# A nanobody against a putative phosphoglycerate mutase, mutation by mutation

An arginine on one of the target's helices was the landmark of this site, offering both a charged tip for hydrogen bonds and an aliphatic stem to lean against. The target was a putative phosphoglycerate mutase, and the binder a nanobody.

Target sequence: MAEVHVCRHGQDEDNRDGLLNGRRDRPLTALGREQASEVALRLKNGGVSYDVILASPLQRAYETACAIGRALDLVVETDEELTERDFGILAGKPVADIRKYAGENVLQGDKVLYFLEVEGAETFDECFNRAARLLKRVDERFSGKRVLLVCHGDIGKMVQAVRKNITWRDALLLPYMSNTDIVEL

Starting nanobody: QVQLQESGGGLVQAGGSLRLSCAVSGSLFRFNTMDWYRQAPGKQRELVASLTFLGRTKYADSVKGRFTITRDNAKNTVYLQMNSLKPEDTAVYYCHADPLIKSAESGKWDYWGQGTQVTVSS

Backbone model:
């Protein structure tokens, strides 16, 4: 099996503005670029090494990964299965409006209210299943190697769920991943 | 596993000085912050001093001008220099770390030392 770490992207414009992003492709803020540069420098100076960096193709994740890649002299590869959970009709809506659209079909996590089902959104079962497909390919391609996955909040929780063999519901209750947090699995 | 070990505590008369040390397993570059907290009997644990990766410091108002947090990256050690000590500084002092790479296993994403007693007599 590969040794896997998961990193959440730096702050994007939707994070700054309190909007649900999902598949929206907003750039990193100035703070987000500073966060990416700082985590990259800490990894380099801390002597942390990776063999592979895989990133979501969404620019907030890809740009974060590229900052790390430059610091560690690694080329970043993208993988579509690392893309954030599709938020459907909630994409672009204020975080404060989740209950307006999802009603009681929500789960309160550490610092995030998760909507479970709204029109057009990917379910957590679907997101869990693509995290499982991603990790299977990672293990086949990179057995015995250390892999950094640079992605997003919801898909990052699903990767944790698969790797730790816990339900997606239990994984949503794990501690909140702040921008540029790295979790070892 | 990250390990933090404090030393340098003891008994000192008011007006005196002590330097606490916190030895860290692994590189200090692997932490967002290194901090000192203290807890007096019957009181809540409080932040005393904080030192970021980039070297910025923050101090509790009660210790500003008297305490200084520093680090030695080559020795992977963080220090708290405590000058002009007062009886109200009497507490157990704890080293605390916020790591760069967090463990999904623990559900707790920070680390604490075991503490070192500082007693300031009048």
């Amino acid at each position: 099996m590969a040794e896997v770490h998961v990193c959440r992207h730096g702050q994007d414009e939707d994070n700054r503005d309190g909007l649900l992003n999902g598949r929206r492709d907003r750039p990193l803020t100035a703070l987000g670029r500073e966060q990416a540069s700082e985590v990259a420098l800490r990894l380099k100076n801390g002597g942390v090494s990776y063999d592979v960096i895989l990133a979501s193709p969404l620019q907030r994740a890809y740009e974060t990964a590229c900052a790390i890649g430059r610091a560690l002299d690694l080329v970043v590869e993208t993988d579509e299965e690392l893309t954030e959970r599709d938020f459907g009709i909630l994409a672009g809506k204020p975080v404060a409006d989740i209950r307006k659209y999802a009603g009681e079909n929500v789960l309160q996590g550490d610092k995030v209210l998760y909507f479970l089902e709204v029109e057009g959104a990917e379910t957590f079962d679907e997101c869990f299943n693509r995290a499982a497909r991603l990790l299977k390919r990672v293990d086949e391609r990179f057995s015995g190697k250390r892999v950094l996955l640079v992605c997003h909040g919801d898909i990052g929780k699903m990767v944790q769920a698969v790797r730790k063999n816990i339900t997606w519901r239990d994984a949503l209750l794990l501690p909140y991943m702040s921008n540029t947090d790295i979790v070892e699995l | 596993q990250v390990q933090l070990q404090e030393s340098g505590g003891g008994l000192v008369q008011a007006g005196g000085s002590l330097r606490l040390s916190c030895a860290v397993s692994g590189s200090l570059f692997r932490f967002n912050t290194m901090d000192w907290y203290r807890q007096a009997p019957g009181k809540q644990r409080e932040l005393v001093a904080s030192l970021t990766f980039l070297g910025r410091t923050k101090y509790a108002d009660s210790v500003k001008g008297r305490f200084t947090i520093t680090r030695d990256n080559a020795k992977n050690t963080v220090y708290l220099q405590m000058n002009s000590l007062k009886p109200e500084d009497t507490a157990v002092y704890y080293c605390h770390a916020d790591p760069l790479i967090k463990s999904a296993e623990s559900g707790k994403w920070d680390y604490w030392g075991q503490g070192t007693q500082v007693t300031v007599s009048s």

Every structure and every effect on binding here came from a computed assessment of the interface, and none was measured. Numbering runs sequentially along each chain and follows no antibody scheme.

In the starting model that arginine, target R42, met all three binder loops: N32 of CDR1 hydrogen-bonded to it, while F53 of CDR2 and L100 of CDR3 rested against it. Binder F29 and R30 covered the end of the same helix. Further along CDR3, K102 and A104 paired backbone to backbone with the target's C-terminal strand, flanked by binder I101 and W109.

## 1. Positions 30, 53 and 100

With R to Q at position 30, F to N at position 53 and L to P at position 100, the binder was predicted to bind far less readily than the start. No reliable pose emerged, so only the old contacts could be read. R30 had hydrogen-bonded to the backbone of target G46, F53 had covered target L41 and R42, and L100 had lain against target R42 and L43. Proline may also have distorted CDR3 just ahead of the strand pairing.

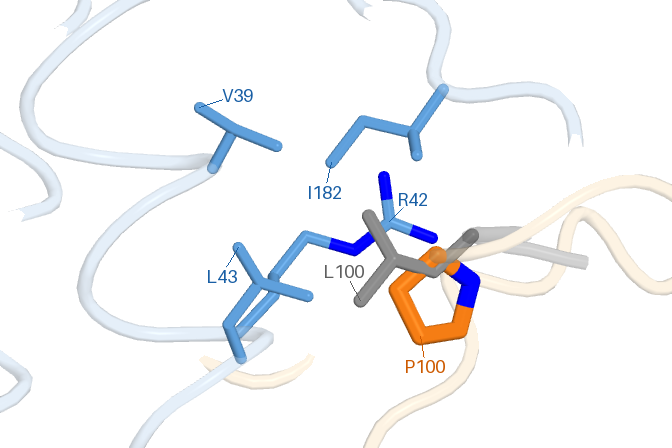
L to P at position 100, with the old side chain in gray, the new one in orange, and target V39, R42, L43 and I182 in blue. Throughout, dashed lines are the polar contacts of just the one model drawn; the text follows the consensus of the predictions, so the two can differ.

## 2. Positions 101 and 102

The variant with I to G at position 101 and K to H at position 102 was one to drop, with far worse predicted binding than the start. I101 had nestled among target H5, V48, I182 and E184, while the K102 backbone paired with target I182 and E184. The variant could not be placed with confidence. Glycine plausibly removed a hydrophobic anchor and loosened the segment that had to lie along the strand.

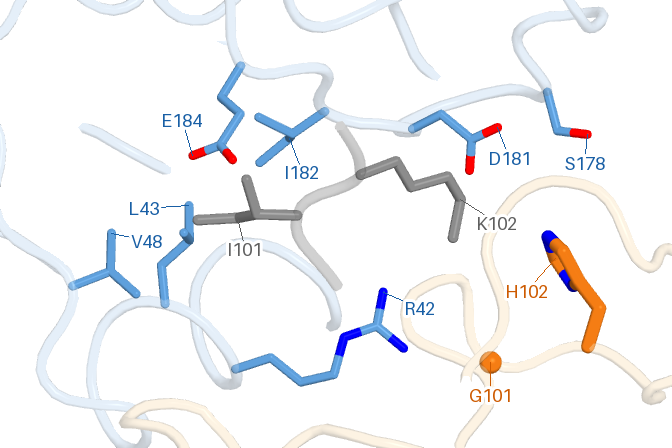
I to G at position 101 and K to H at position 102, laid onto the earlier pose beside target V48, D181, I182 and E184.

## 3. Positions 29, 53 and 104

Taking on F to H at position 29, F to P at position 53 and A to L at position 104 improved predicted binding, and this became the running best. H29 kept the contact with target N45, and P53 exchanged aromatic packing for a backbone hydrogen bond to target R42. L104 still touched target K164 and now reached L174, although it gave up target L185 and the backbone bond to E184. Binder S103 bonded to that glutamate instead, while W109 drew away from target Y176 and M177. Leucine may have filled a hydrophobic patch better than alanine, but its share could not be separated.

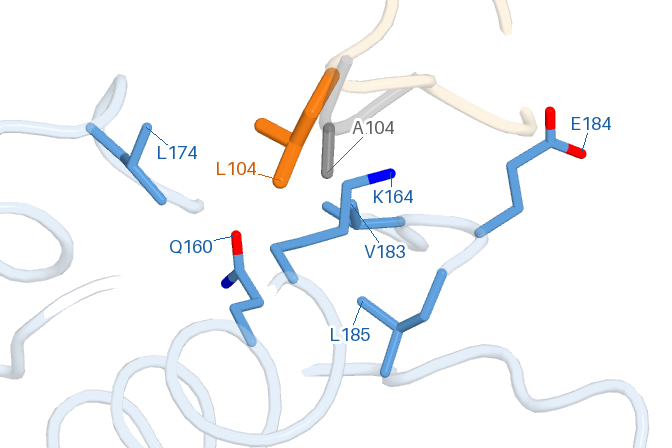
A to L at position 104, with target K164, L174, E184 and L185.

## 4. Positions 32, 100 and 101

Given N to D at position 32, L to I at position 100 and I to R at position 101, the binder was expected to bind far worse than the running best. N32 had only grazed the target, whereas L100 had sat against target R42 and L43, and I101 against target H5, I182 and E184. With no trustworthy new pose, the likeliest explanation was a charge forced into a largely nonpolar seat, perhaps compounded by the altered branching next door.

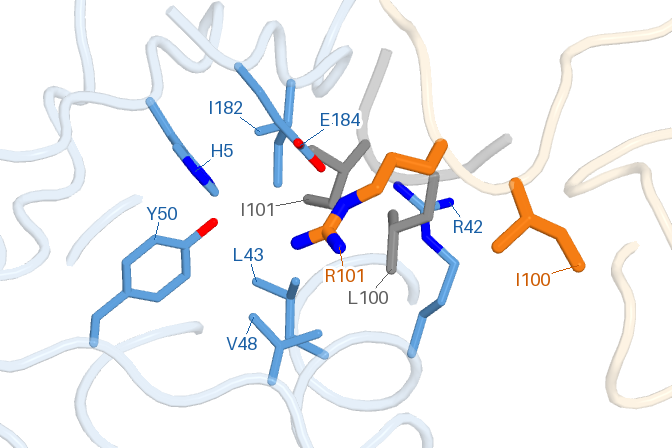
I to R at position 101 and L to I at position 100, with target H5, R42, L43 and I182.

## 5. Positions 100 and 104

Carrying L to F at position 100 and L to M at position 104, the binder was predicted to bind less readily. Both new side chains actually touched more of the target: F100 added V39, and M104 added Q160, V183, L185 and a backbone bond to E184. Elsewhere, binder N32 gained a bond to target R42, but H29, R30 and S103 each lost a contact. Extra local packing may have come at the expense of the overall fit.

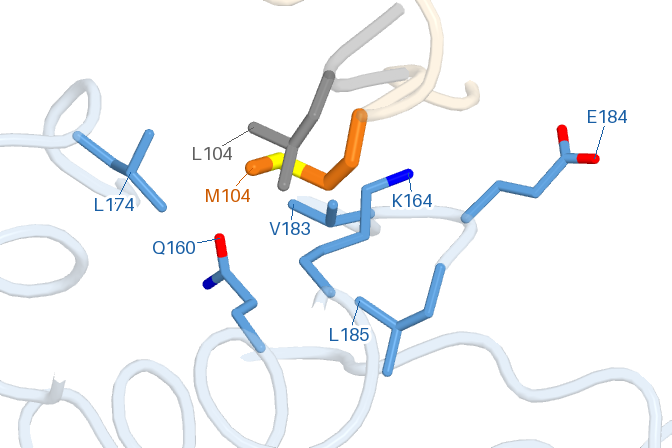
L to M at position 104, with target Q160, K164, L174, V183 and L185.

## 6. Positions 31 and 32

The variant with F to W at position 31 and N to D at position 32 brought no real gain or loss in predicted binding and was not kept. W31 made a backbone hydrogen bond to target R42, and D32 formed a salt bridge with the same arginine. The new carboxylate also lay close to target D181, so repulsion may have cancelled the attraction.

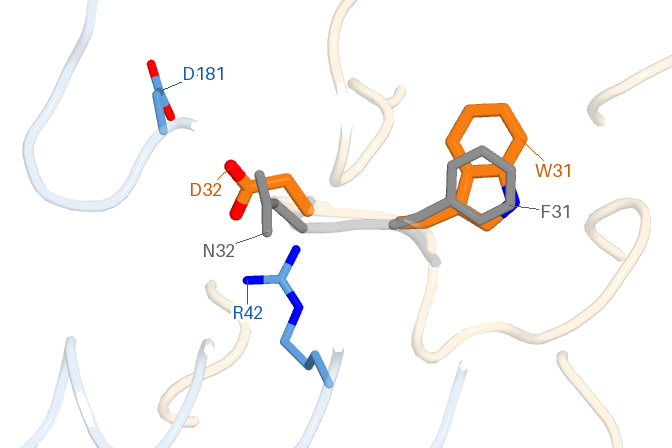
N to D at position 32 and F to W at position 31, with target R42 and D181.

## 7. Positions 54, 56 and 105

The result of L to I at position 54, R to K at position 56 and E to A at position 105 was better predicted binding and a new running best. L54 had rested on target E34 and E38, whereas I54 only brushed E38. Position 56 made no lasting contact either way, and A105 just reached target K164. The clearer change was at binder L104, which gained target Q160, L185 and the backbone bond to E184 as binder S103 let go. Removing a glutamate near the target's acidic C-terminus may have helped the loop settle.

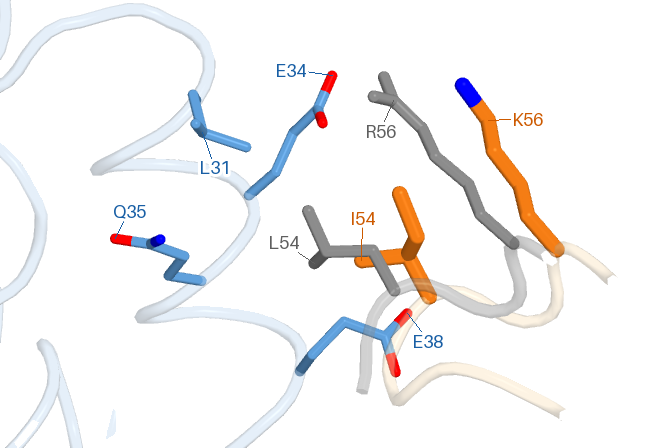
L to I at position 54 and R to K at position 56, with target L31, E34, Q35 and E38.

## 8. Positions 29 and 100

Once given H to Q at position 29 and L to W at position 100, the binder was expected to bind far worse. H29 had touched target N45 and L100 target R42 and L43, but the variant found no convincing pose. An indole was probably too bulky for leucine's place against the helix, though the glutamine could have contributed.

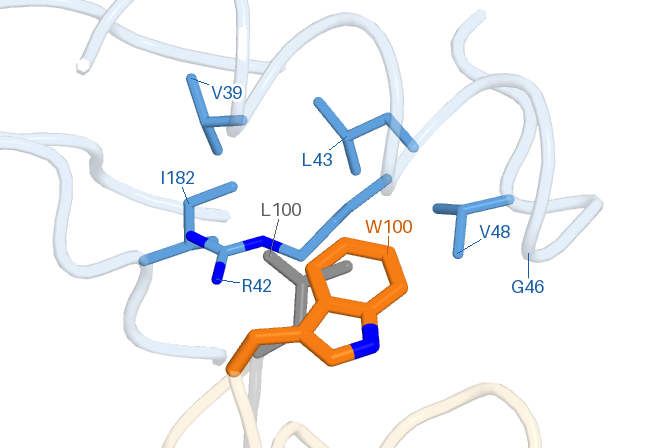
L to W at position 100, with target V39, R42, L43 and V48.

## 9. Positions 31, 104 and 109

With F to D at position 31, L to I at position 104 and W to N at position 109, the binder was predicted to engage the target much less readily. Its placement became uncertain. F31 had hardly met the target, but L104 had fitted among target Q160, K164, L174 and L185, and W109 had covered target P175, M177 and V183. Reshaping one hydrophobic contact while making the other small and polar plausibly undermined this side of CDR3.

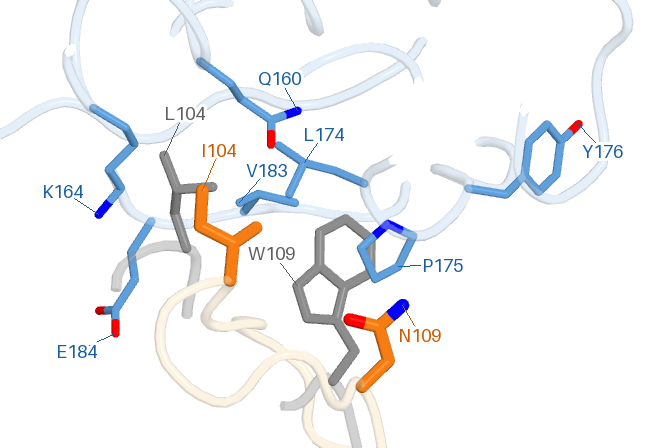
L to I at position 104 and W to N at position 109, with target K164, L174, P175 and V183.

## 10. Positions 53 and 104

The variant with P to F at position 53 and L to S at position 104 was dropped, its computed binding far worse. F53 returned to target L41 and R42. S104 hydrogen-bonded to target K164 and E184 but lost all of leucine's packing, and the salt bridge from binder K102 to target D181 disappeared. Polar bonds seemed a poor substitute for nonpolar bulk here.

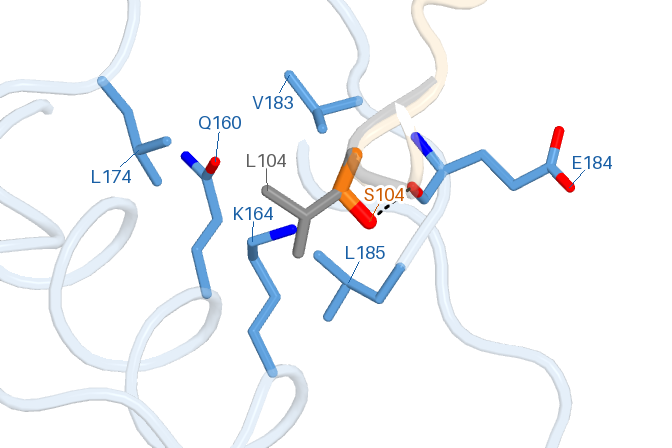
L to S at position 104, with target K164, L174, E184 and L185.

## 11. Positions 101 and 104

Taking on I to V at position 101 and L to F at position 104 caused a large loss of predicted binding. Valine, one carbon smaller, kept target I182 and E184 but no longer reached H5 or V48. F104 held most of leucine's contacts, exchanging target Q160 for V183. An underfilled seat at position 101 was a reasonable suspect, though the rigid ring may also have fitted poorly.

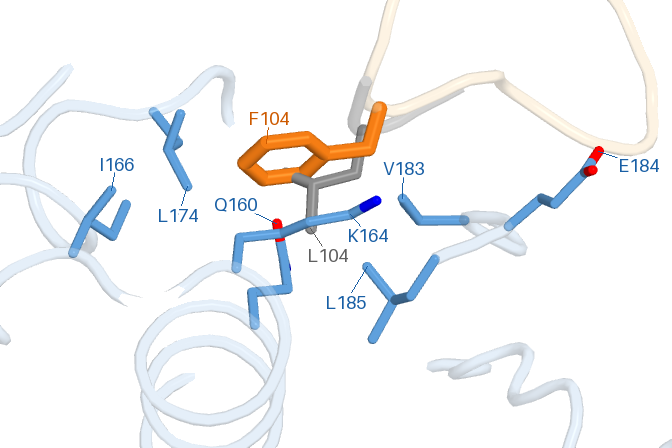
L to F at position 104, with target Q160, K164, L174, V183 and L185.

## 12. Positions 30, 53 and 54

Given R to G at position 30, P to F at position 53 and I to M at position 54, the binder was expected to bind worse. Glycine forfeited the arginine's hydrogen bonds to the backbone of target G46 and G47, at a helix end where a positive charge is generally welcome. F53 found target R42 and N45, and M54 found target L41, but binder K102 again parted from target D181. The new packing apparently did not repay the polar losses.

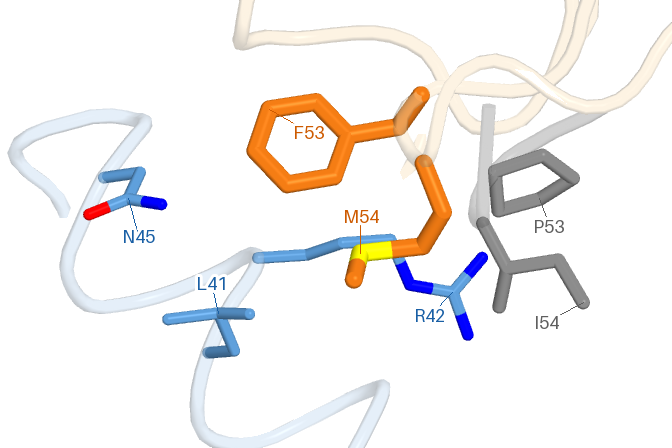
P to F at position 53 and I to M at position 54, with the old binder laid onto the new pose beside target L41, R42 and N45.

## 13. Positions 33 and 109

Bearing T to S at position 33 and W to Y at position 109, the binder was predicted to bind more readily and became the running best. Position 33 had no persistent target contact before or after. Y109 kept target P175 while giving up M177 and V183, and binder F31 gained a backbone hydrogen bond to target R42. The contacts did not fully explain the gain; a subtle reseating of the loops was one possibility.

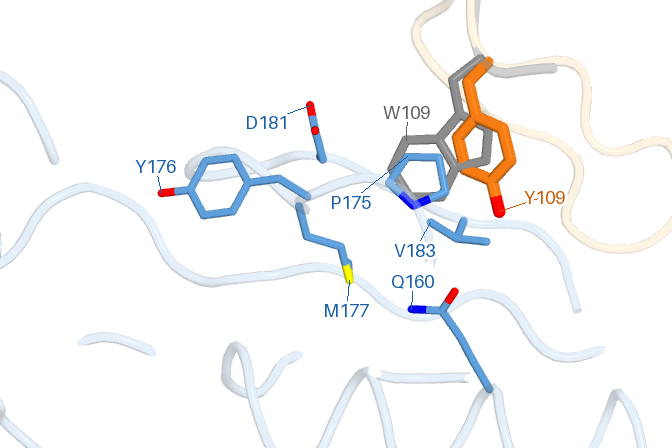
W to Y at position 109, with target P175, M177 and V183.

## 14. Positions 53, 105 and 109

The variant with P to F at position 53, A to K at position 105 and Y to W at position 109 was discarded, with far worse modelled binding. F53 lay across target L41, R42 and N45 without proline's backbone bond, K105 reached target L185, and W109 regained target V183. Meanwhile binder I54 lost target E34, and binder L104 lost target L174. The three larger side chains may have nudged their neighbours out of place.

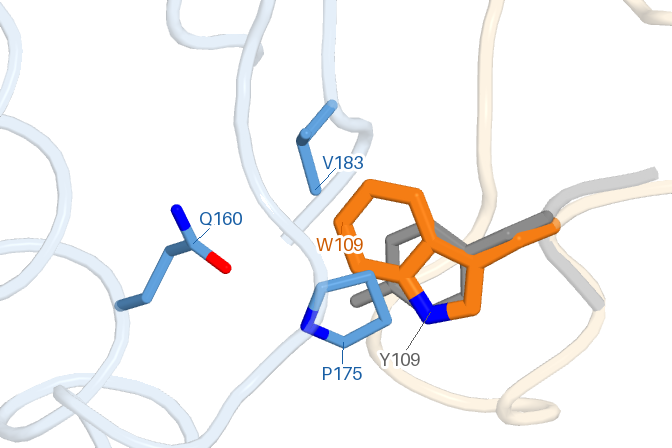
Y to W at position 109, with target Q160, P175 and V183.

## 15. Positions 30, 100 and 102

The result of R to M at position 30, L to M at position 100 and K to Q at position 102 was a steep fall in predicted binding. M30 preserved the packing against target G46 and V48 but could not supply arginine's hydrogen bond. Q102 preserved the strand pairing but lost the salt bridge to target D181. M100 added target V39, and the hydrogen bonds around target R42 were reshuffled. With so much packing intact, the two missing positive charges seemed the likeliest cause.

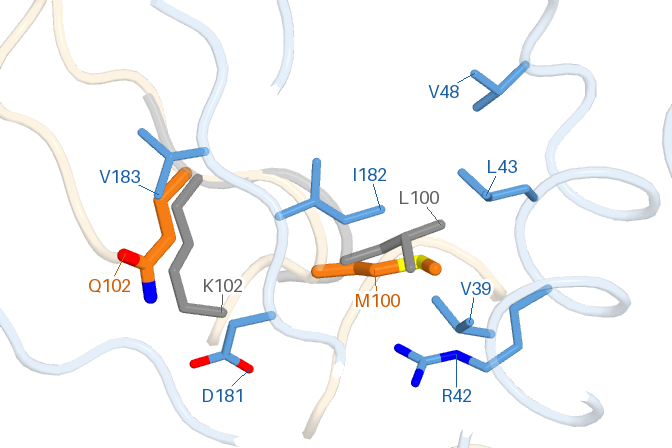
L to M at position 100 and K to Q at position 102, with target V39, R42, L43 and D181.

## 16. Positions 29 and 109

Given H to I at position 29 and Y to N at position 109, the binder was expected to bind far worse. H29 had leaned on target N45 and Y109 on target P175, and no dependable pose remained. Aromatic rings stack well on proline, so losing the ring was a plausible cause, as in variant 9.

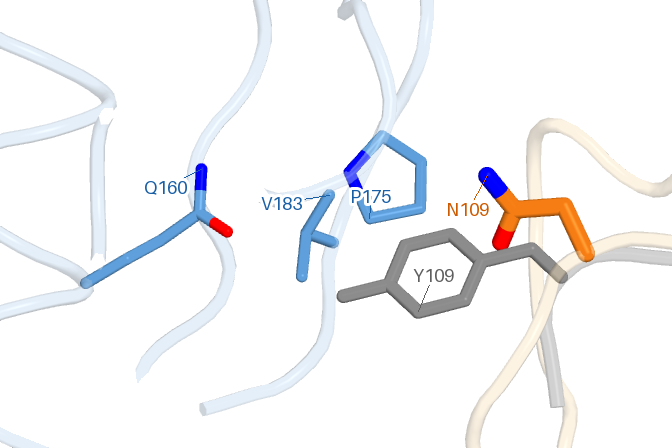
Y to N at position 109, laid onto the earlier pose beside target Q160, P175 and V183.

## 17. Positions 100, 104 and 105

With L to K at position 100, L to R at position 104 and A to S at position 105, the binder was predicted to bind far less readily. A105 had been marginal to the interface, but the leucines had occupied nonpolar patches beside target R42 and K164. The new pose was unresolved. Positive side chains there would presumably be costly to bury and be repelled by those basic neighbours.

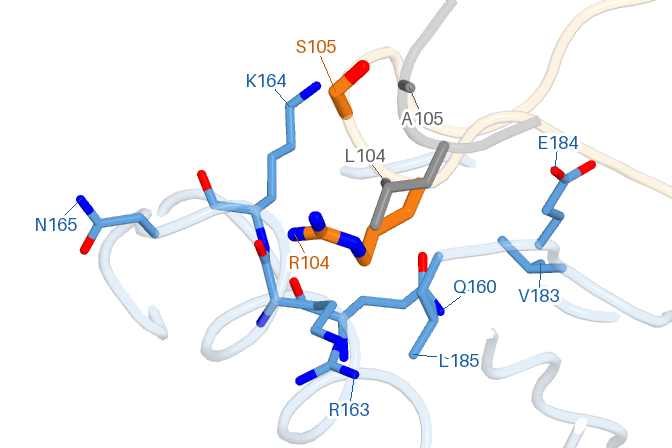
L to R at position 104 and A to S at position 105, laid onto the earlier pose beside target Q160, K164, E184 and L185.

## What this target wants from a binder

The best design overall was variant 13, with a confidently modelled interface and far better predicted binding than the start. It carried H29, P53 and L104 from variant 3, I54, K56 and A105 from variant 7, and its own S33 and Y109.

Final sequence: QVQLQESGGGLVQAGGSLRLSCAVSGSLHRFNSMDWYRQAPGKQRELVASLTPIGKTKYADSVKGRFTITRDNAKNTVYLQMNSLKPEDTAVYYCHADPLIKSLASGKYDYWGQGTQVTVSS

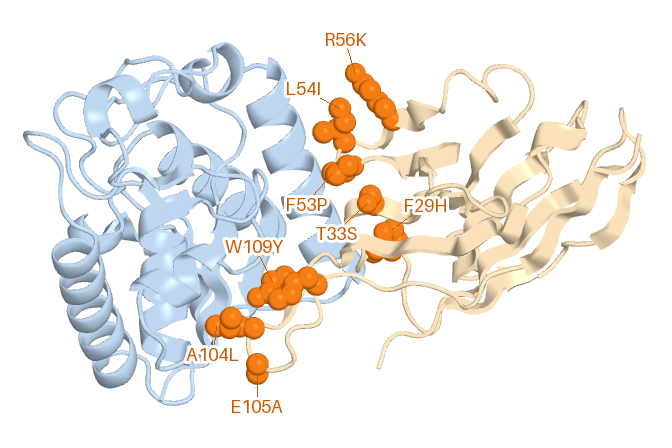
The final complex, with the target in pale blue, the binder in pale orange and the side chains that differ from the start as orange spheres.

Mutations always came in groups, so each preference is an inference. Above all, the predictions favored a CDR3 paired with the target's C-terminal strand and held by closely fitted aliphatic side chains: L100 against target R42 and L43, I101 among target H5, V48 and I182, and L104 among target K164, L174 and L185. They also favored lysine at position 102 facing target D181, arginine at position 30 bonding to the backbone of target G46, and an aromatic ring, preferably tyrosine, at position 109 over target P175.

Around target R42, the favored arrangement used backbone hydrogen bonds from binder F31, N32 and P53, and every variant that restored phenylalanine at position 53 fared worse. The predictions argued against charged, polar or aromatic replacements at the three aliphatic anchors, against removing the positive charges at positions 30 and 102, and against enlarging a side chain merely to touch more of the target.